The target is a DUF402 domain-containing protein.

Target sequence: MSEPMPEPAPVPMSEPAPQPAPSPGPLPPGSATCVRLVKAGREKVRYDAQVLHDDGVRVVVEAPWSLPGTRDFGFVRFEPGDVFTEHYWRDRWYAVKEVRDARGVLKGWYCDITRPVRVTGDGALVSEDLDLDLWLSADGTDVRRLDEDEFAASGLAGRDPAAAARASGALDELEALARGGGFRALLAGLPG

Starting minibinder sequence: GLRPLGEPYIGEYLLRFYENDDGDLVVEIELPQGNKFTLIIAPDDTDELSIELRDFYKRRIAQ

All structures and outcomes described here are computed predictions, and none has been measured.

The first candidate changes valine 27 to isoleucine, and the model returns essentially unaltered binding. Neither side chain, on the binder's third strand, makes a lasting contact with the target. The pose shifts without apparent benefit, and the starting design remains the baseline.

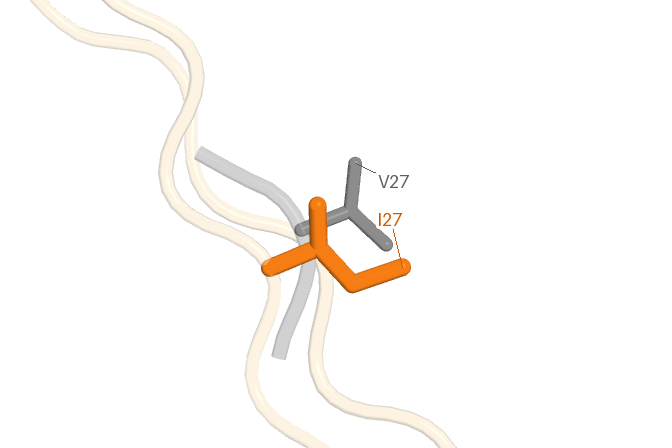
Valine 27 to isoleucine, with the old side chain in gray and the new in orange; target residues, blue in these close-ups, are too distant to appear. These views use one predicted model apiece and draw its polar contacts as dashes; the text goes by what most predictions agree on, which may be fewer bonds.

The next candidate combines phenylalanine 37 to isoleucine, aspartate 45 to glycine and glutamate 52 to serine, and the model suggests much higher affinity. On the binder's fourth strand, Ile37 packs against the same largely hydrophobic patch as Phe37: the target's Val45, Tyr47, Ser66 and Leu67. Gly45 gives up a salt bridge from a binder loop to the target's Lys44, while helix position 52 has no lasting contact before or after. The pose shifts, and the binder's Leu39 gains contact with the target's Val45. No single mutation can be credited, and all three enter the baseline.

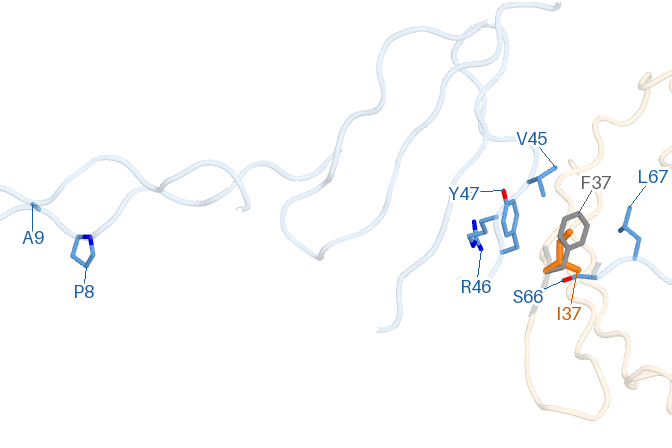
Phenylalanine 37 to isoleucine, among the target's Val45, Tyr47, Ser66 and Leu67.

In the modelled complex, the lysine 36 to tyrosine variant binds far less favorably than the baseline. The binder's Lys36 hydrogen-bonds through its backbone to the target's Asp48, helping to pair the two proteins' strands. With tyrosine, the model cannot place the binder reliably. A positive charge near the acidic Asp48 may matter, although no salt bridge is seen. Lysine stays.

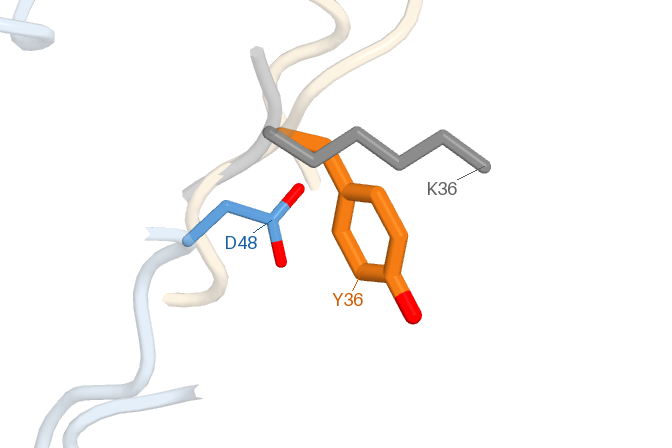
Lysine 36 to tyrosine, beside the target's Asp48.

Carrying isoleucine 40 to glutamate, the binder forms a predicted interaction about as strong as the baseline's. This fourth-strand position keeps its backbone hydrogen bond with the target's Lys44, but trades packing on the target's Glu43 and Lys44 for a salt bridge to Arg42. The binder's Leu39 also leaves the target's Val45. Gains and losses plausibly cancel, and the mutation is not kept.

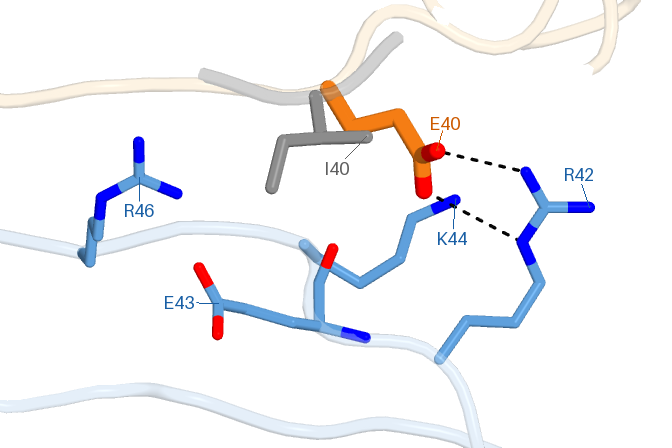
Isoleucine 40 to glutamate, near the target's Arg42, Glu43 and Lys44.

Per the model, binding after isoleucine 37 to tyrosine moves upward. The partners are still the target's Val45, Tyr47, Ser66 and Leu67, while the binder's Ile29 and Leu39 lose their respective contacts with the target's Pro68 and Val45. The contacts alone do not explain the gain, but a broad ring with a polar tip may suit a patch that mixes hydrophobic and hydroxyl-bearing side chains. Tyr37 joins the baseline.

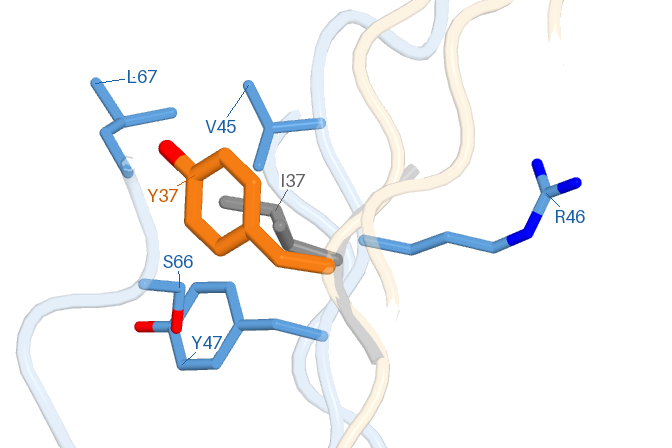
Isoleucine 37 to tyrosine, against the target's Val45, Tyr47, Ser66 and Leu67.

For leucine 31 to methionine, lysine 36 to glutamate and tyrosine 37 to phenylalanine together, the model returns severely impaired binding. Met31, on the binder's third strand, preserves packing on the target's Pro64 and Ser66, but Phe37 no longer reaches the target's Leu67. Glu36 keeps its backbone bonds while bringing a negative charge close to the target's Asp48. Repulsion and lost packing could both contribute, and all three mutations are dropped.

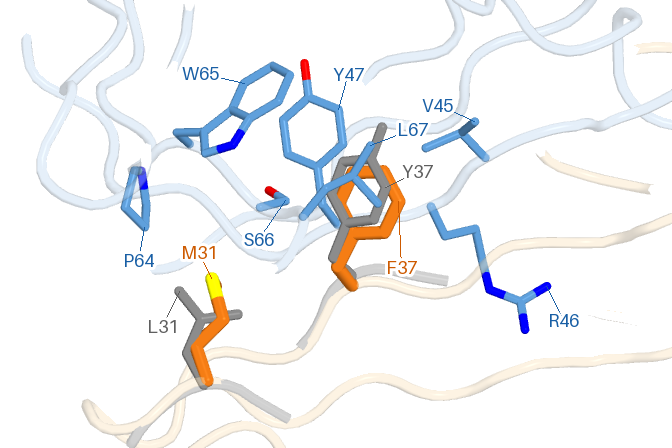
Tyrosine 37 to phenylalanine and leucine 31 to methionine, with the target's Val45 to Tyr47 and Pro64 to Leu67.

Valine 27 to isoleucine is tried again on the present baseline, and the model suggests it leaves affinity far lower. The binder residue still has no lasting target contact, so the contacts offer no explanation. A mutation that is neutral in one sequence can evidently be costly in a close relative. Valine is retained.

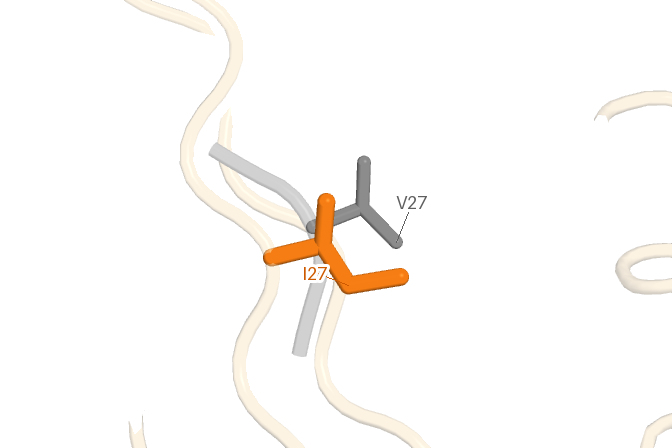
Valine 27 to isoleucine, with no target residue near enough to be drawn.

A candidate with tyrosine 18 to phenylalanine, threonine 38 to isoleucine and threonine 46 to aspartate binds about as favorably as the baseline in the modelled complex. Binder positions 18, on the second strand, and 46, in a loop, form no persistent target contacts either way. Ile38, branched like threonine, keeps both the backbone bond and the packing with the target's Arg46, suggesting that the hydroxyl is dispensable. The binder's Ile10 loses the target's Pro68, and the baseline is unchanged.

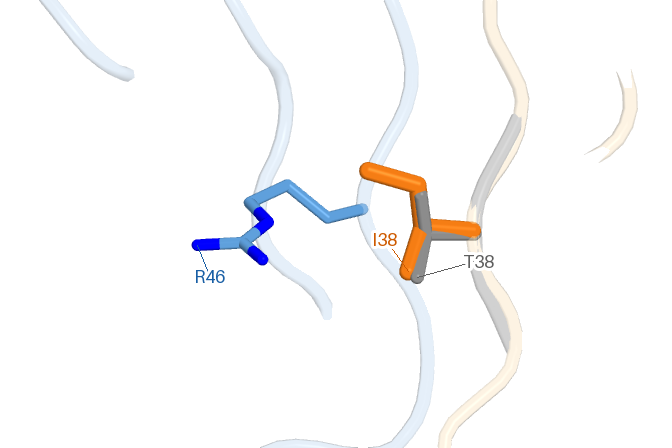
Threonine 38 to isoleucine, beside the target's Arg46.

Carrying leucine 39 to proline, the binder is predicted to interact more strongly than the baseline. Leu39 only grazes the target's Lys44 and Leu67, and Pro39 just as lightly meets Lys44 and Val45, so added packing is an unlikely cause. The position lies between binder residues 38 and 40, whose backbones bond to the target, and proline may hold this stretch in a suitable shape. Pro39 is carried forward.

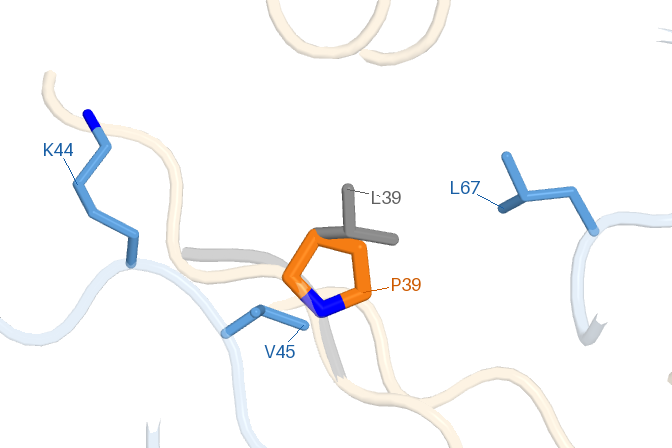
Leucine 39 to proline, near the target's Lys44, Val45 and Leu67.

Per the model, binding falls sharply after leucine 31 to valine, isoleucine 40 to leucine and alanine 42 to leucine. In the baseline, the binder's Leu31 packs on the target's Pro64 and Ser66, Ile40 rests on the target's Glu43, and the loop residue Ala42 brushes the target's Arg42. The variant has no dependable pose. Shorter reach at 31, altered branching at 40 or added bulk at 42 could be responsible, and none is adopted.

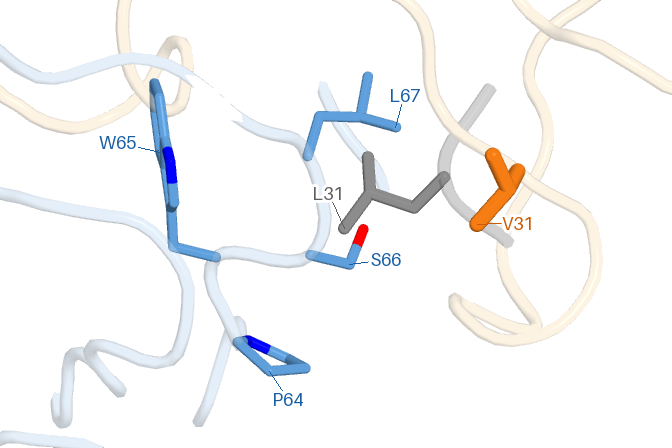
Leucine 31 to valine, with the target's Pro64, Trp65, Ser66 and Leu67.

For tyrosine 37 to asparagine, the model returns greatly impaired binding. The binder no longer settles into a reliable position. Small, polar asparagine probably cannot cover the target's Val45, Tyr47, Ser66 and Leu67 as tyrosine, phenylalanine and isoleucine can. Tyr37 stays.

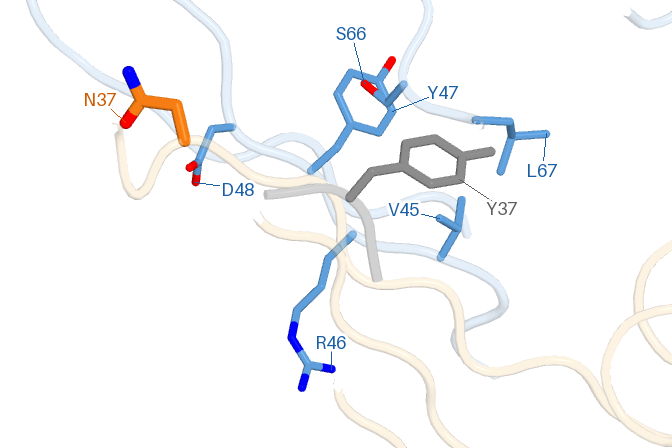
Tyrosine 37 to asparagine, laid onto the earlier pose beside the target's Val45, Tyr47, Ser66 and Leu67.

The model suggests that lysine 36 to serine, threonine 38 to valine and proline 39 to leucine together leave affinity much lower. Locally, little looks amiss: Ser36 adds a hydrogen bond to the target's Asp48, Val38 keeps its contacts with Arg46, and Leu39 packs on Val45. However, the binder's Ile10 and Leu31 lose the target's Pro68 and Pro64, respectively. The candidate also removes a positive charge and reverses the favorable proline mutation, either of which may contribute. It is set aside.

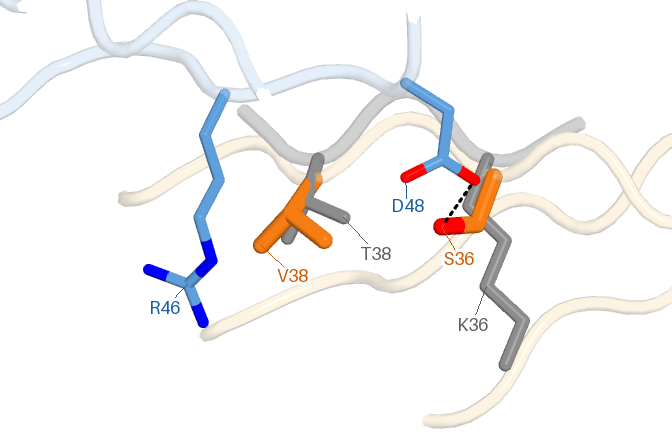
Lysine 36 to serine and threonine 38 to valine, opposite the target's Asp48 and Arg46.

With lysine 36 to leucine, isoleucine 40 to threonine and leucine 49 to asparagine, the modelled binder engages far less favorably than the baseline. No trustworthy pose emerges. The mutations remove the charge near the target's Asp48, shrink the side chain on its Glu43, and make polar a binder helix residue that packs on its Leu67. Their effects cannot be separated, and the baseline stands.

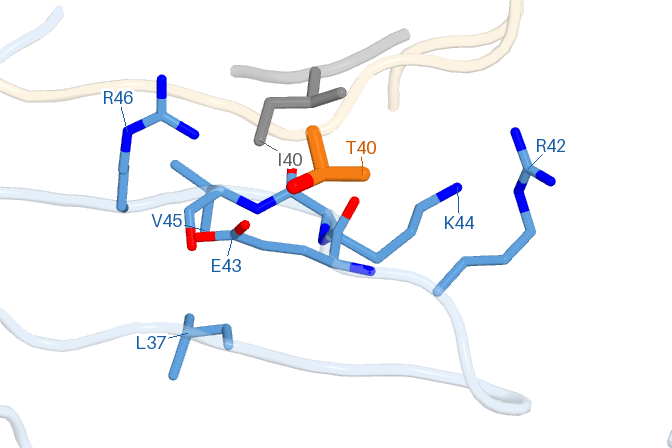
Isoleucine 40 to threonine, laid onto the earlier pose along the target's Arg42 to Arg46.

Carrying proline 39 to tyrosine, the binder forms a weaker predicted interaction. Tyr39 packs on the target's Val45 and Ser66 and hydrogen-bonds to the latter. The binder's Tyr37 gains a hydrogen bond to the backbone of the target's Pro64, and the binder's Glu48 a salt bridge to the target's Arg71. Yet Tyr37 loses the target's Val45 and Leu67, and the binder's Leu49 also leaves Leu67. The new ring appears to displace hydrophobic packing worth more than these polar bonds, and proline is retained.

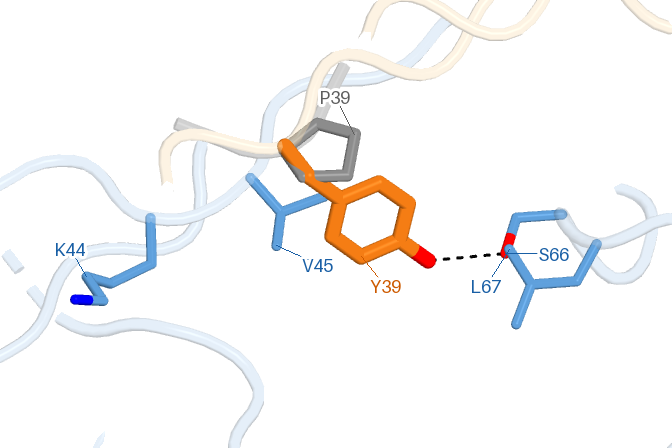
Proline 39 to tyrosine, with the target's Lys44, Val45, Ser66 and Leu67.

Per the model, binding drops steeply after aspartate 24 to asparagine, leucine 31 to asparagine and tyrosine 37 to phenylalanine. Neutral Asn24, on the binder's third strand, forfeits a salt bridge to the target's Arg42. Asn31 loses the target's Pro64 and only skims Ser66, Phe37 loses Ser66, and the binder's Leu49 parts from the target's Leu67. Any of these losses could matter, and the candidate is discarded.

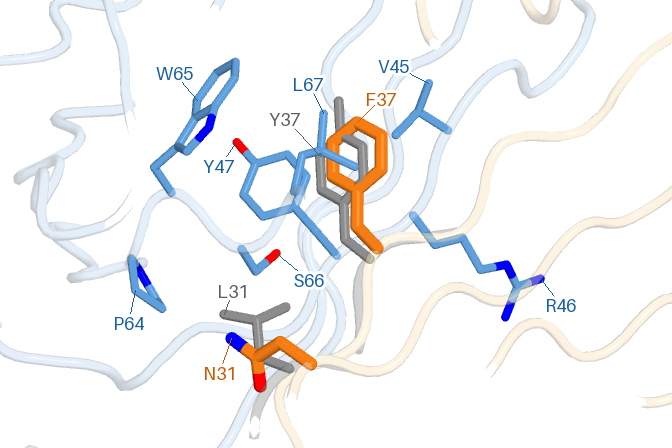
Tyrosine 37 to phenylalanine and leucine 31 to asparagine, near the target's Val45, Tyr47, Pro64 and Ser66.

For lysine 36 to glutamate alone, the model returns strongly impaired binding. The binder's placement becomes uncertain, consistent with repulsion from the target's Asp48. Since neutral replacements also appear only in much poorer candidates, the lysine side chain itself probably contributes, even though its observed bonds use the backbone. Lys36 remains.

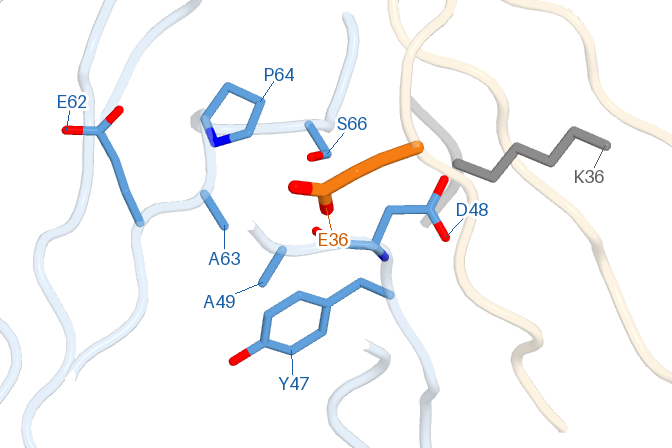
Lysine 36 to glutamate, laid onto the earlier pose near the target's Tyr47, Asp48 and Glu62.

The model suggests that valine 26 to alanine leaves affinity far lower. The binder's Val26, on the third strand, has only a faint contact with the target's Arg46. Alanine loses it, and the binder's Ile10 slips off the target's Pro68. These changes seem small for such a penalty, so valine may also support the binder's sheet. The mutation is not kept.

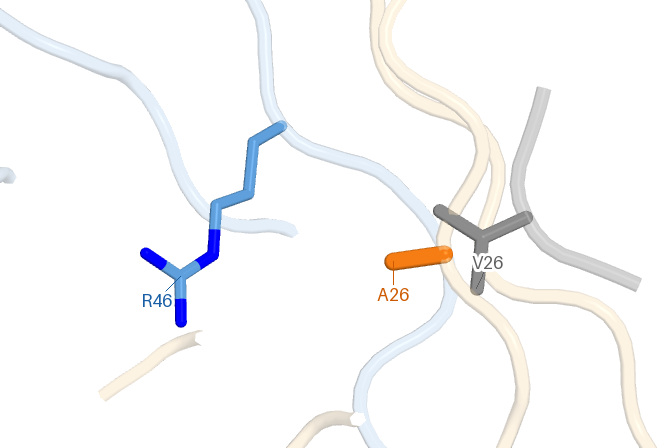
Valine 26 to alanine, near the target's Arg46.

The best design is the baseline established by leucine 39 to proline, differing from the start at Tyr37, Pro39, Gly45 and Ser52. It has a confidently modelled interface and is predicted to bind far better than the starting design.

Final sequence: GLRPLGEPYIGEYLLRFYENDDGDLVVEIELPQGNKYTPIIAPDGTDELSISLRDFYKRRIAQ

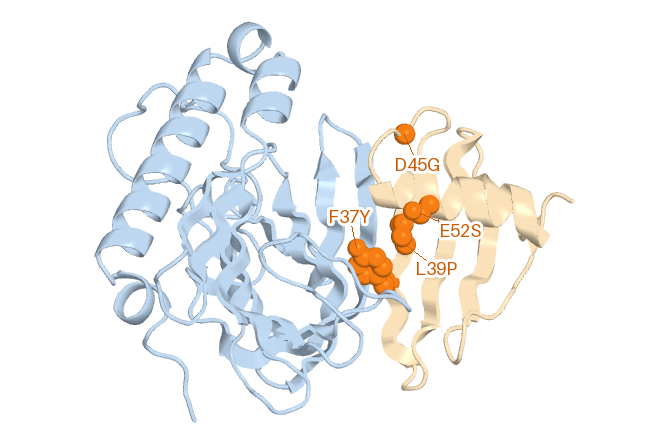
The final complex, with the target in pale blue, the binder in pale orange and the side chains that differ from the start as orange spheres.

The predictions favor a binder that pairs a strand with the target, with binder positions 36, 38 and 40 making backbone hydrogen bonds to the target's Asp48, Arg46 and Lys44. Along that strand they favor lysine at 36, tyrosine at 37 to cover the target's Val45, Tyr47, Ser66 and Leu67, and proline at 39. There is more latitude at 38, which accepts threonine or isoleucine, and at 40, where glutamate matches isoleucine in an earlier baseline.

Around this strand, the favored design packs Leu31 and Asn35 on the target's Pro64, Leu49 and Tyr13 on its Leu67, and Ile10 and Tyr13 on its Pro68, while Asp24 pairs with its Arg42. Support for these side chains is less direct, as none is mutated alone. The predictions argue against replacing the binder's Lys36, placing a small polar residue at 37 or a bulky ring at 39, and trading hydrophobic packing on the target's Leu67 for polar bonds. They also favor keeping the binder's Val26 and Val27, which matter despite having little or no contact with the target.